# Antibody Fv variants against a CdiA-CT RNase A domain

The target was a bacterial CdiA-CT RNase A domain-containing protein from Streptomycetaceae.

Target sequence: MRTRSATYPDRETAQWATQQVVTANEQLIHRWLAQSTRARLSIEAAWPARQEPVGRVLLQAMMLAGREPVEVRAARVVLRRDPARPHGFAVHATFPIHL

Starting Fv, numbered sequentially along each chain: VH: QVQLVQSGAEVKKPGSSVKVSCKASGYTFTMYYMEWVRQAPGQGLEWMGIIYPRYSFTDYNQRFKGRVTITADESTSTAYMELSSLRSEDTAVYYCARGNPLSSNALDLWGQGTLVTVSS VL: DIVMTQTPLSLSVTPGQPASISCRSSQSLVDDLGFTYLHWYLQKPGQSPQLLIYEASNRASGVPDRFSGSGSGTDFTLKISRVEAEDVGVYYCMQSLDPPRTFGQGTKLEIK

All structures, and all verdicts on whether a change helped or hurt binding, were computed rather than measured.

## The VH loops and target residues 33–37 and 81–86

The first design carried VH Y52N, in CDR-H2, and predicted affinity increased greatly. VH Tyr52 had only grazed target Leu33, Arg81 and Pro83, and Asn stayed in similarly faint contact with the first two. These contacts don't explain the gain, though a smaller side chain may have let the loop settle more comfortably. This design became the running best.

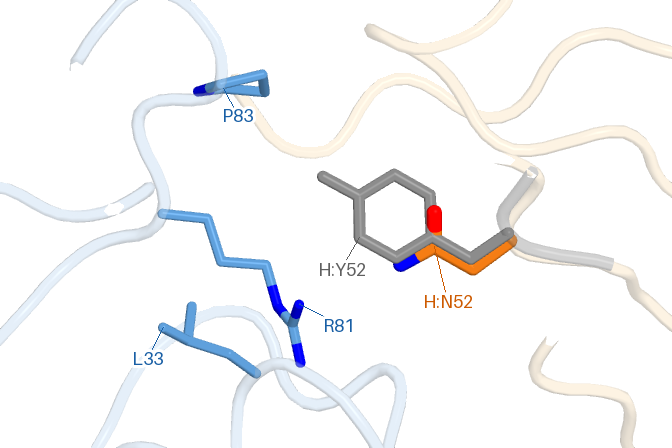
VH Y52N near target Leu33, Arg81 and Pro83, with the old side chain in gray, the new one in orange and the target's residues in blue. Each close-up shows one of several predicted models, with close polar atoms joined by dashes; the text counts only contacts that most of the models share.

Next came VH R54H with VL Y37T, a pair predicted to be strongly deleterious. In the running best, VH Arg54 hydrogen-bonded to the backbone of target Pro83 and Pro86, while VL Tyr37 in CDR-L1 rested against target Ala39. The variant could not be placed reliably on the target. Both replacements were shorter and may have fallen short of their partners.

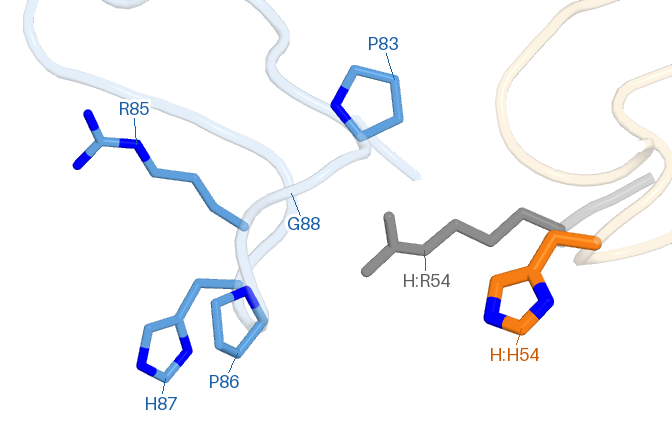
VH R54H, overlaid on the earlier design's pose, with target Pro83, Arg85, Pro86, His87 and Gly88.

VH F57P/N105L was expected to reduce affinity sharply. VH Phe57 had covered target Ala34 through Thr37, where a helix runs into a loop, and VH Asn105 in CDR-H3 had hydrogen-bonded to the backbone of target Thr37. No dependable binding mode emerged. Pro offers less surface and constrains the backbone, and a Leu side chain cannot hydrogen-bond, so either could have been responsible.

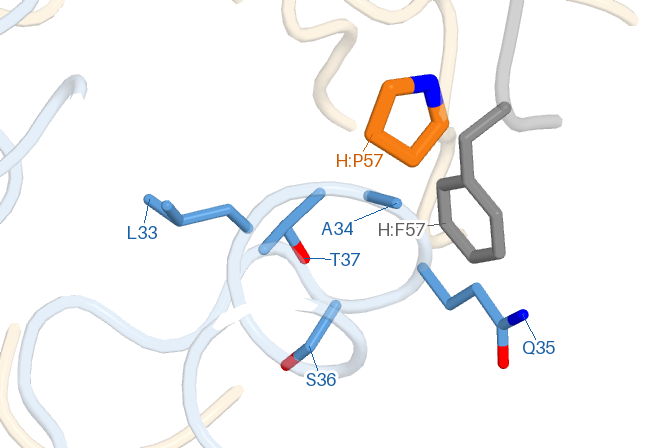
VH F57P beside target Leu33, Ala34, Gln35, Ser36 and Thr37.

With VH M31D alone, in CDR-H1, predicted affinity decreased. Met had lain against target Pro83 and Ala84, whereas Asp reached only the proline. VH Arg54 also lost its bond to the backbone of target Pro86, although VL Leu33 picked up target Arg40. A short, charged side chain was probably a poorer cover for the nonpolar Pro–Ala patch.

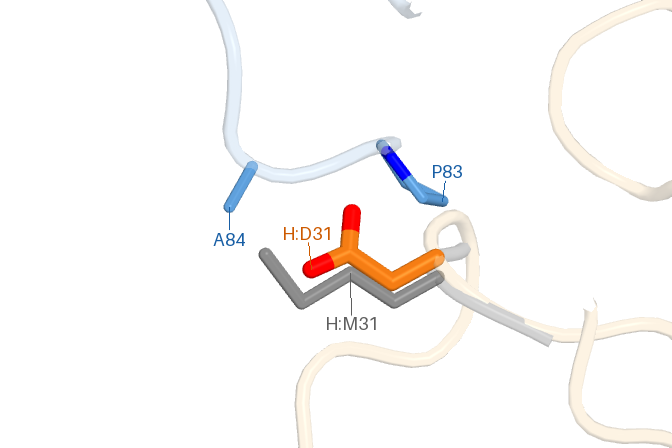
VH M31D next to target Pro83 and Ala84.

Another single CDR-H1 change, VH Y33T, caused a large drop in predicted affinity. The tyrosine had bridged two target segments, leaning on Thr37 and hydrogen-bonding to Arg81. With Thr, the complex could not be modelled with confidence, plausibly because so small a residue could not span that gap. The running best still carried only VH Y52N.

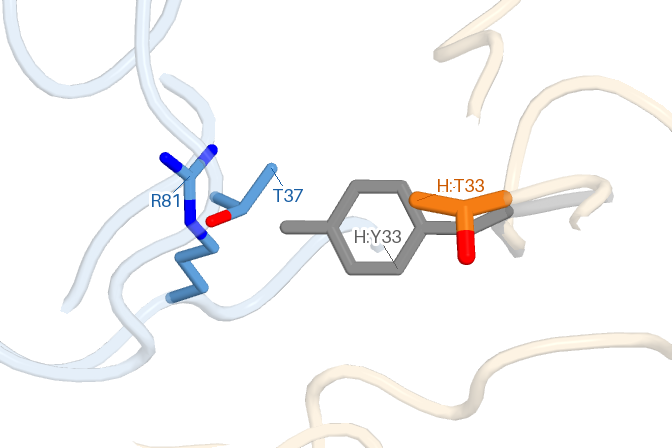
VH Y33T with target Thr37 and Arg81.

## Target Arg40 and the neighboring loops

VH S104D together with VL F35D was predicted to be beneficial. At VH position 104, a hydrogen bond to target Arg40 became a salt bridge. VL Phe35 had lain against target Arg40 and His92; its Asp replacement formed a salt bridge with the arginine, stayed against the histidine and hydrogen-bonded to it. Elsewhere, VH Leu102 met target Asp82, VL Leu33 met target Ala93, and VL Asp98 regained the starting design's salt bridge with target Arg38.

Charge complementarity around target Arg40 was the likely explanation, although neither Asp was tested alone. Both were carried forward.

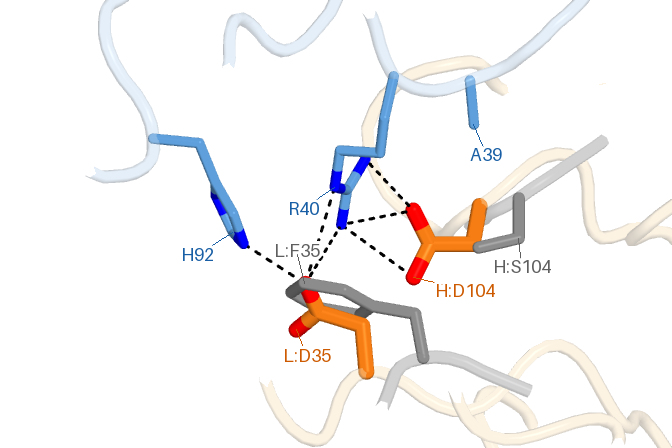
VL F35D and VH S104D around target Ala39, Arg40 and His92.

In CDR-H2, VH N52E/F57P lowered predicted affinity steeply. VH Asn52 had been just within reach of target Leu33 and Arg81, and VH Phe57 had covered target Gln35, Ser36 and Thr37. The variant's placement was uncertain. Its shared proline with the earlier VH F57P design made that change a suspect, but the longer, charged Glu could also have contributed.

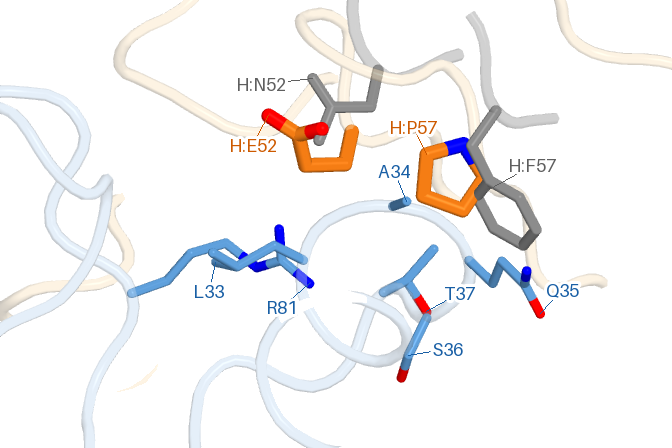
VH N52E/F57P with target Leu33 through Thr37 and Arg81.

The next design combined VH Y33F/R54K with VL N58D and was expected to bind far more weakly. VH Phe33 still touched target Thr37 and Arg81 but had no hydroxyl to bond with the arginine. VH Arg54 had bonded to the backbone of target Pro83, whereas Lys found no lasting partner, suggesting that positive charge alone was insufficient there. VL position 58 made no consistent target contact before or after, and VL Tyr37 lost target Ala39.

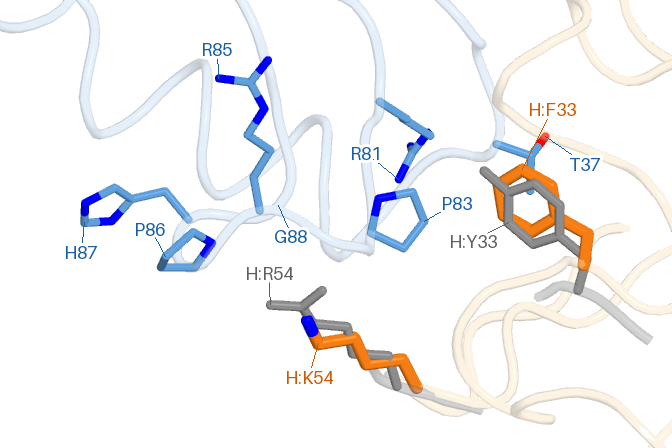
VH Y33F/R54K with target Thr37, Arg81, Pro83 and Arg85 through Gly88.

For VH M31R/R54G plus VL Y37F, predicted affinity fell far below the running best. The original residues had held target Pro83 and Ala84, the Pro83 backbone, and Ala39, respectively. No trustworthy structure showed what replaced those contacts. Gly necessarily gave up the arginine's side-chain hydrogen bonding, but its share of the loss could not be separated.

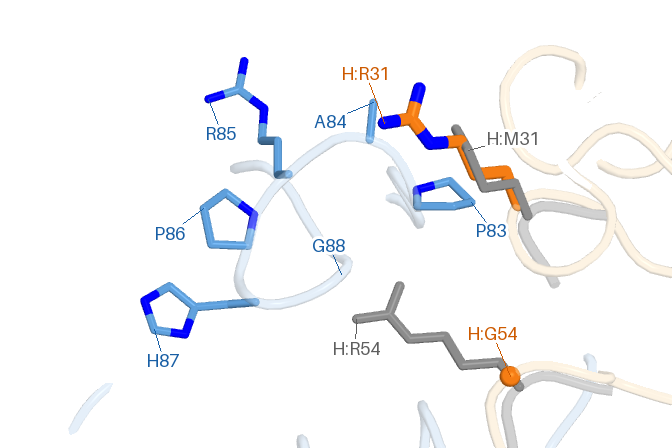
VH M31R/R54G along the target loop from Pro83 to Gly88.

## Around target Thr37 and Arg81

VH M31D/P101Q with VL R101F was expected to enhance affinity. In CDR-H3, VH Pro101 had contacted target Pro83, and Gln extended that contact to target Arg81. In CDR-L3, VL Arg101 had lacked a stable partner, while Phe settled against target Thr37. VH Asp31 again gave up target Ala84. VL Leu33 gained contacts with target Arg40 and Leu41, including a hydrogen bond from its own backbone to the arginine. Meanwhile, VH Ile50 eased away from target Thr37, and VH Phe57 from target Ser36 and Thr37.

Since VH M31D alone had been unfavorable, the gain probably came from one or both of the other changes. All three entered the running best.

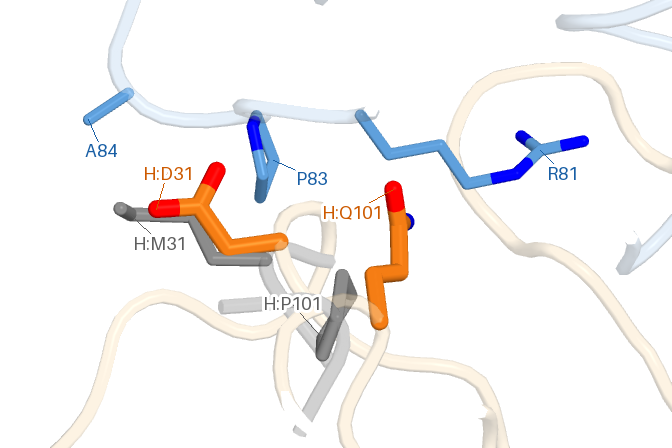
VH M31D/P101Q with target Arg81, Pro83 and Ala84.

VH Y33Q/R54V/F57H was predicted to be highly deleterious. It replaced the ring linking target Thr37 and Arg81, the arginine bonded to the backbone of target Pro83, and the ring lying on target Ala34 and Gln35. No convincing complex was obtained, perhaps because several supports were disturbed at once.

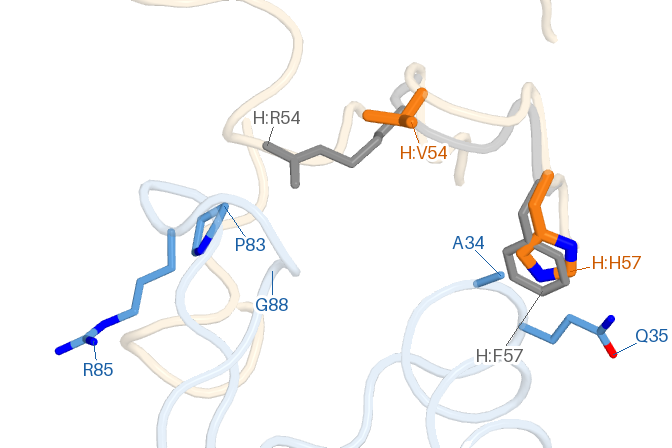
VH R54V/F57H, overlaid on the earlier design's pose, with target Ala34, Gln35, Pro83, Arg85 and Gly88.

After VH Y55V/Q101I, predicted affinity decreased markedly. VH Tyr55 had covered target Leu33 and Ala34, but Val kept only the alanine. VH Ile101 retained target Arg81 and lost Pro83. The hydrogen bond from VH Tyr33 moved from target Arg81 to the Ser36 backbone, and VH Arg54 released target Pro83. New contacts from VH Leu102 to target Arg81 and VH Asn105 to target Thr37 apparently did not make up for the shorter reach of the two branched residues.

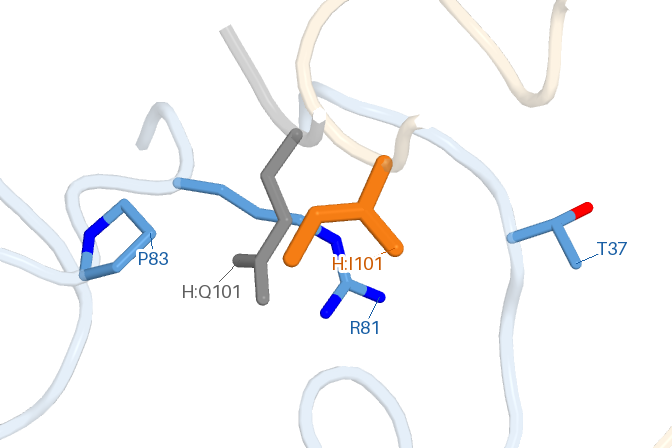
VH Q101I among target Thr37, Arg81 and Pro83.

A design with VH I50T/F57Y/D104L was expected to reduce affinity greatly. The Fv adopted a different orientation: VH position 57 moved from target Ala34 and Gln35 to Leu99, and VH position 50 lost its faint contact with target Thr37. VH Asp104, by then only brushing target Ala39, gave way to a Leu against target Arg38. With the whole pose altered, these contacts could not single out a cause.

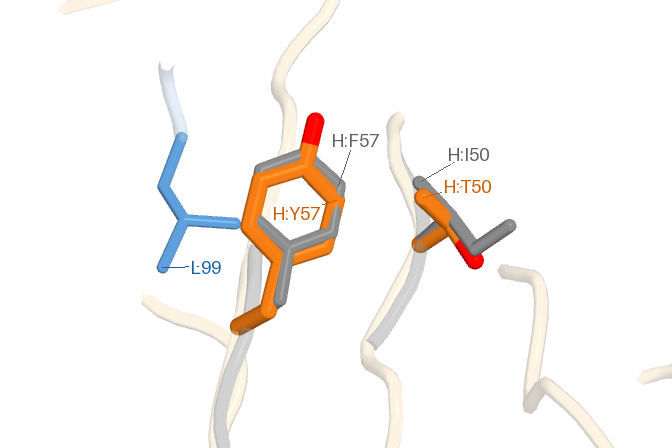
VH I50T/F57Y with target Leu99, the earlier binder superimposed on the new pose.

VH D31Y/Y33W with VL F101L increased predicted affinity. VH Tyr31 kept target Pro83 and restored the contact with Ala84. VH Trp33 lay against target Thr37 and Arg81 without the former hydrogen bond, while VL Leu101 let go of that threonine. VH Asn52 now hydrogen-bonded to the backbone of target Leu33 and Ala34, and VH Asn105 rested on target Thr37.

Broad aromatic faces suit proline rings and arginine side chains, which may explain the gain, although no change was isolated. This design became the running best.

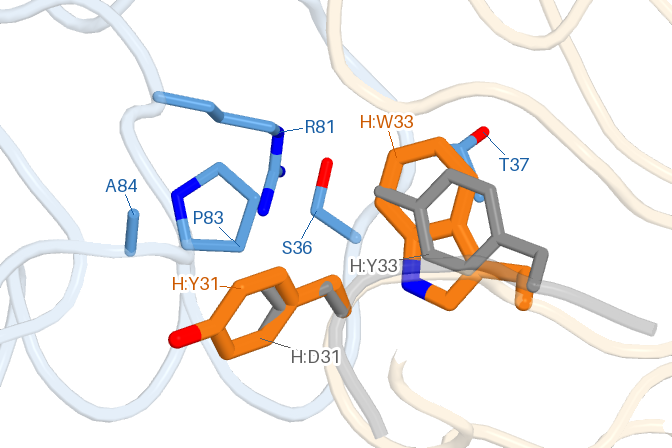
VH D31Y/Y33W with target Ser36, Thr37, Arg81, Pro83 and Ala84.

## The target helix end and the loop through Ala39

Combining VH Y31A/W33S with VL Y37T was predicted to be severely deleterious. The two VH rings had covered target Pro83, Ala84, Thr37 and Arg81. VL Tyr37 had contacted target Arg38 and Ala39 and bonded to the latter's backbone. With three aromatics cut down to small residues, no reliable pose was found, presumably because too much contact surface had gone.

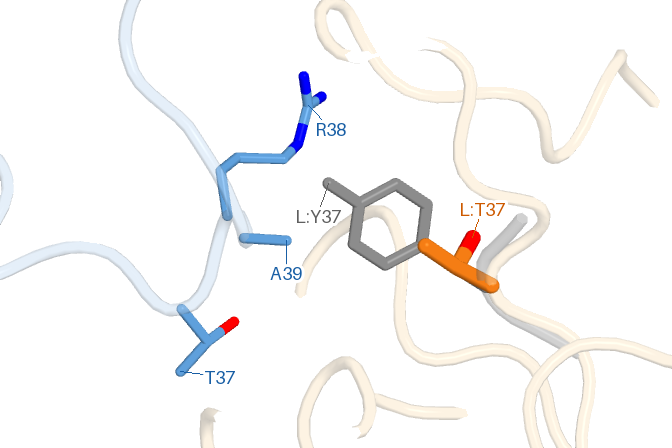
VL Y37T, overlaid on the earlier design's pose, with target Thr37, Arg38 and Ala39.

VH W33Y/Y55S plus VL D98Q brought a large decrease in predicted affinity. VH Tyr33 kept target Thr37 and recovered its bond to Arg81. VH Ser55 touched target Ala34 and bonded to its backbone but left target Leu33, and VL Gln98 lost the salt bridge to target Arg38. Bonds to the target backbone also disappeared, from VH Asn52 to Leu33 and Ala34 and from VH Arg54 to Arg85. These losses seemingly outweighed renewed contacts from VH Phe57 to target Ser36 and Thr37, and a restored salt bridge from VH Asp104 to target Arg40.

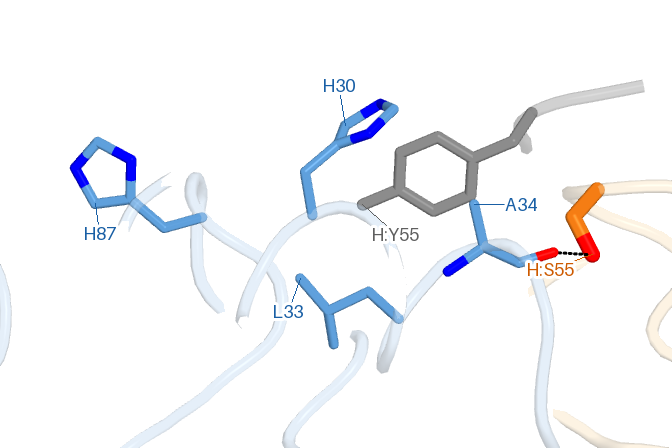
VH Y55S near target His30, Leu33, Ala34 and His87.

VH I50R/F57N/N105Q was expected to weaken binding drastically. The Fv shifted to another pose, in which VH Asn57 hydrogen-bonded to target Glu44 and touched Leu99, away from the Ala34 and Gln35 that Phe had covered. VH Ile50 had skimmed target Thr37 and VH Asn105 had rested on it, but neither replacement held a contact. The longer side chains may have crowded that threonine.

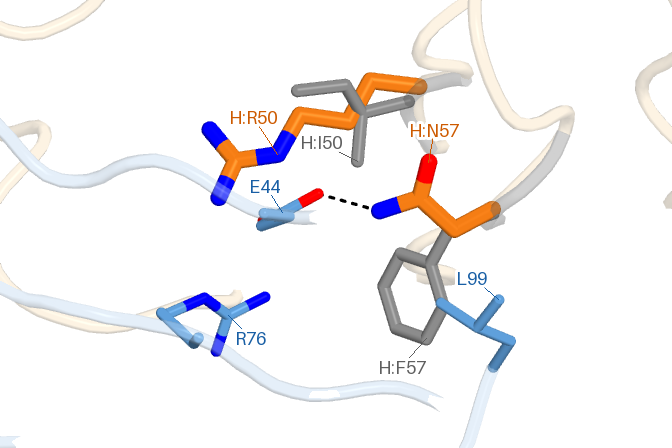
VH I50R/F57N with target Glu44, Arg76 and Leu99, the earlier binder superimposed on the new pose.

## The whole interface

The best design overall carried VH M31Y/Y33W/Y52N/P101Q/S104D and VL F35D/R101L. Its interface was modelled with confidence, and its predicted affinity was far above that of the starting Fv.

Its sequence: VH: QVQLVQSGAEVKKPGSSVKVSCKASGYTFTYYWMEWVRQAPGQGLEWMGIINPRYSFTDYNQRFKGRVTITADESTSTAYMELSSLRSEDTAVYYCARGNQLSDNALDLWGQGTLVTVSS VL: DIVMTQTPLSLSVTPGQPASISCRSSQSLVDDLGDTYLHWYLQKPGQSPQLLIYEASNRASGVPDRFSGSGSGTDFTLKISRVEAEDVGVYYCMQSLDPPLTFGQGTKLEIK

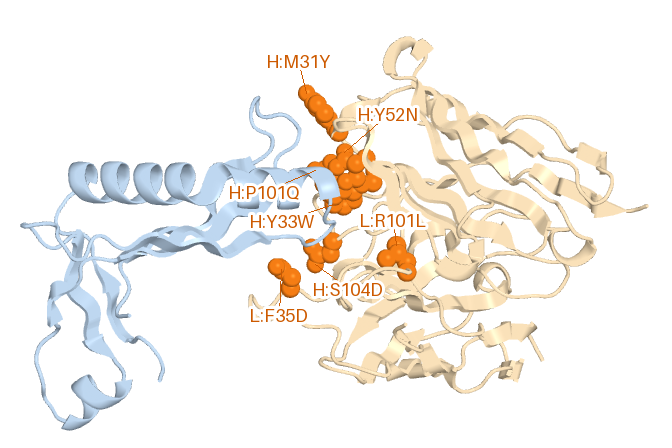
The whole complex, with the target in pale blue, the binder in pale orange and side chains that differ from the start as orange spheres.

On VH, the predictions favored aromatic coverage: Trp33 across target Thr37 and Arg81, Tyr31 over target Pro83 and Ala84, and Tyr55 and Phe57 on the target helix end. They also favored hydrogen-bond donors for exposed target backbone, with compact VH Asn52 at the helix and long VH Arg54 at the Pro83–Pro86 loop. VH Gln101 and Asn105 added contacts around target Arg81 and Thr37.

On VL, they favored acidic partners for the arginines, Asp35 for target Arg40 and Asp98 for target Arg38, with VL Leu33, Tyr37 and Leu97 lining target Arg38 through Ser42. VH Asp104 and VL Leu101 arrived in beneficial combinations but were not among the final interface's main contacts.

The clearest things to avoid, from single changes, were Thr at VH 33, bulky Tyr at VH 52 and, less strongly, Asp at VH 31. Every design that replaced VH Arg54, Tyr55 or Phe57, or VL Tyr37, was also predicted to bind far more weakly. Those changes always came with others, so the case for keeping each residue remained an inference.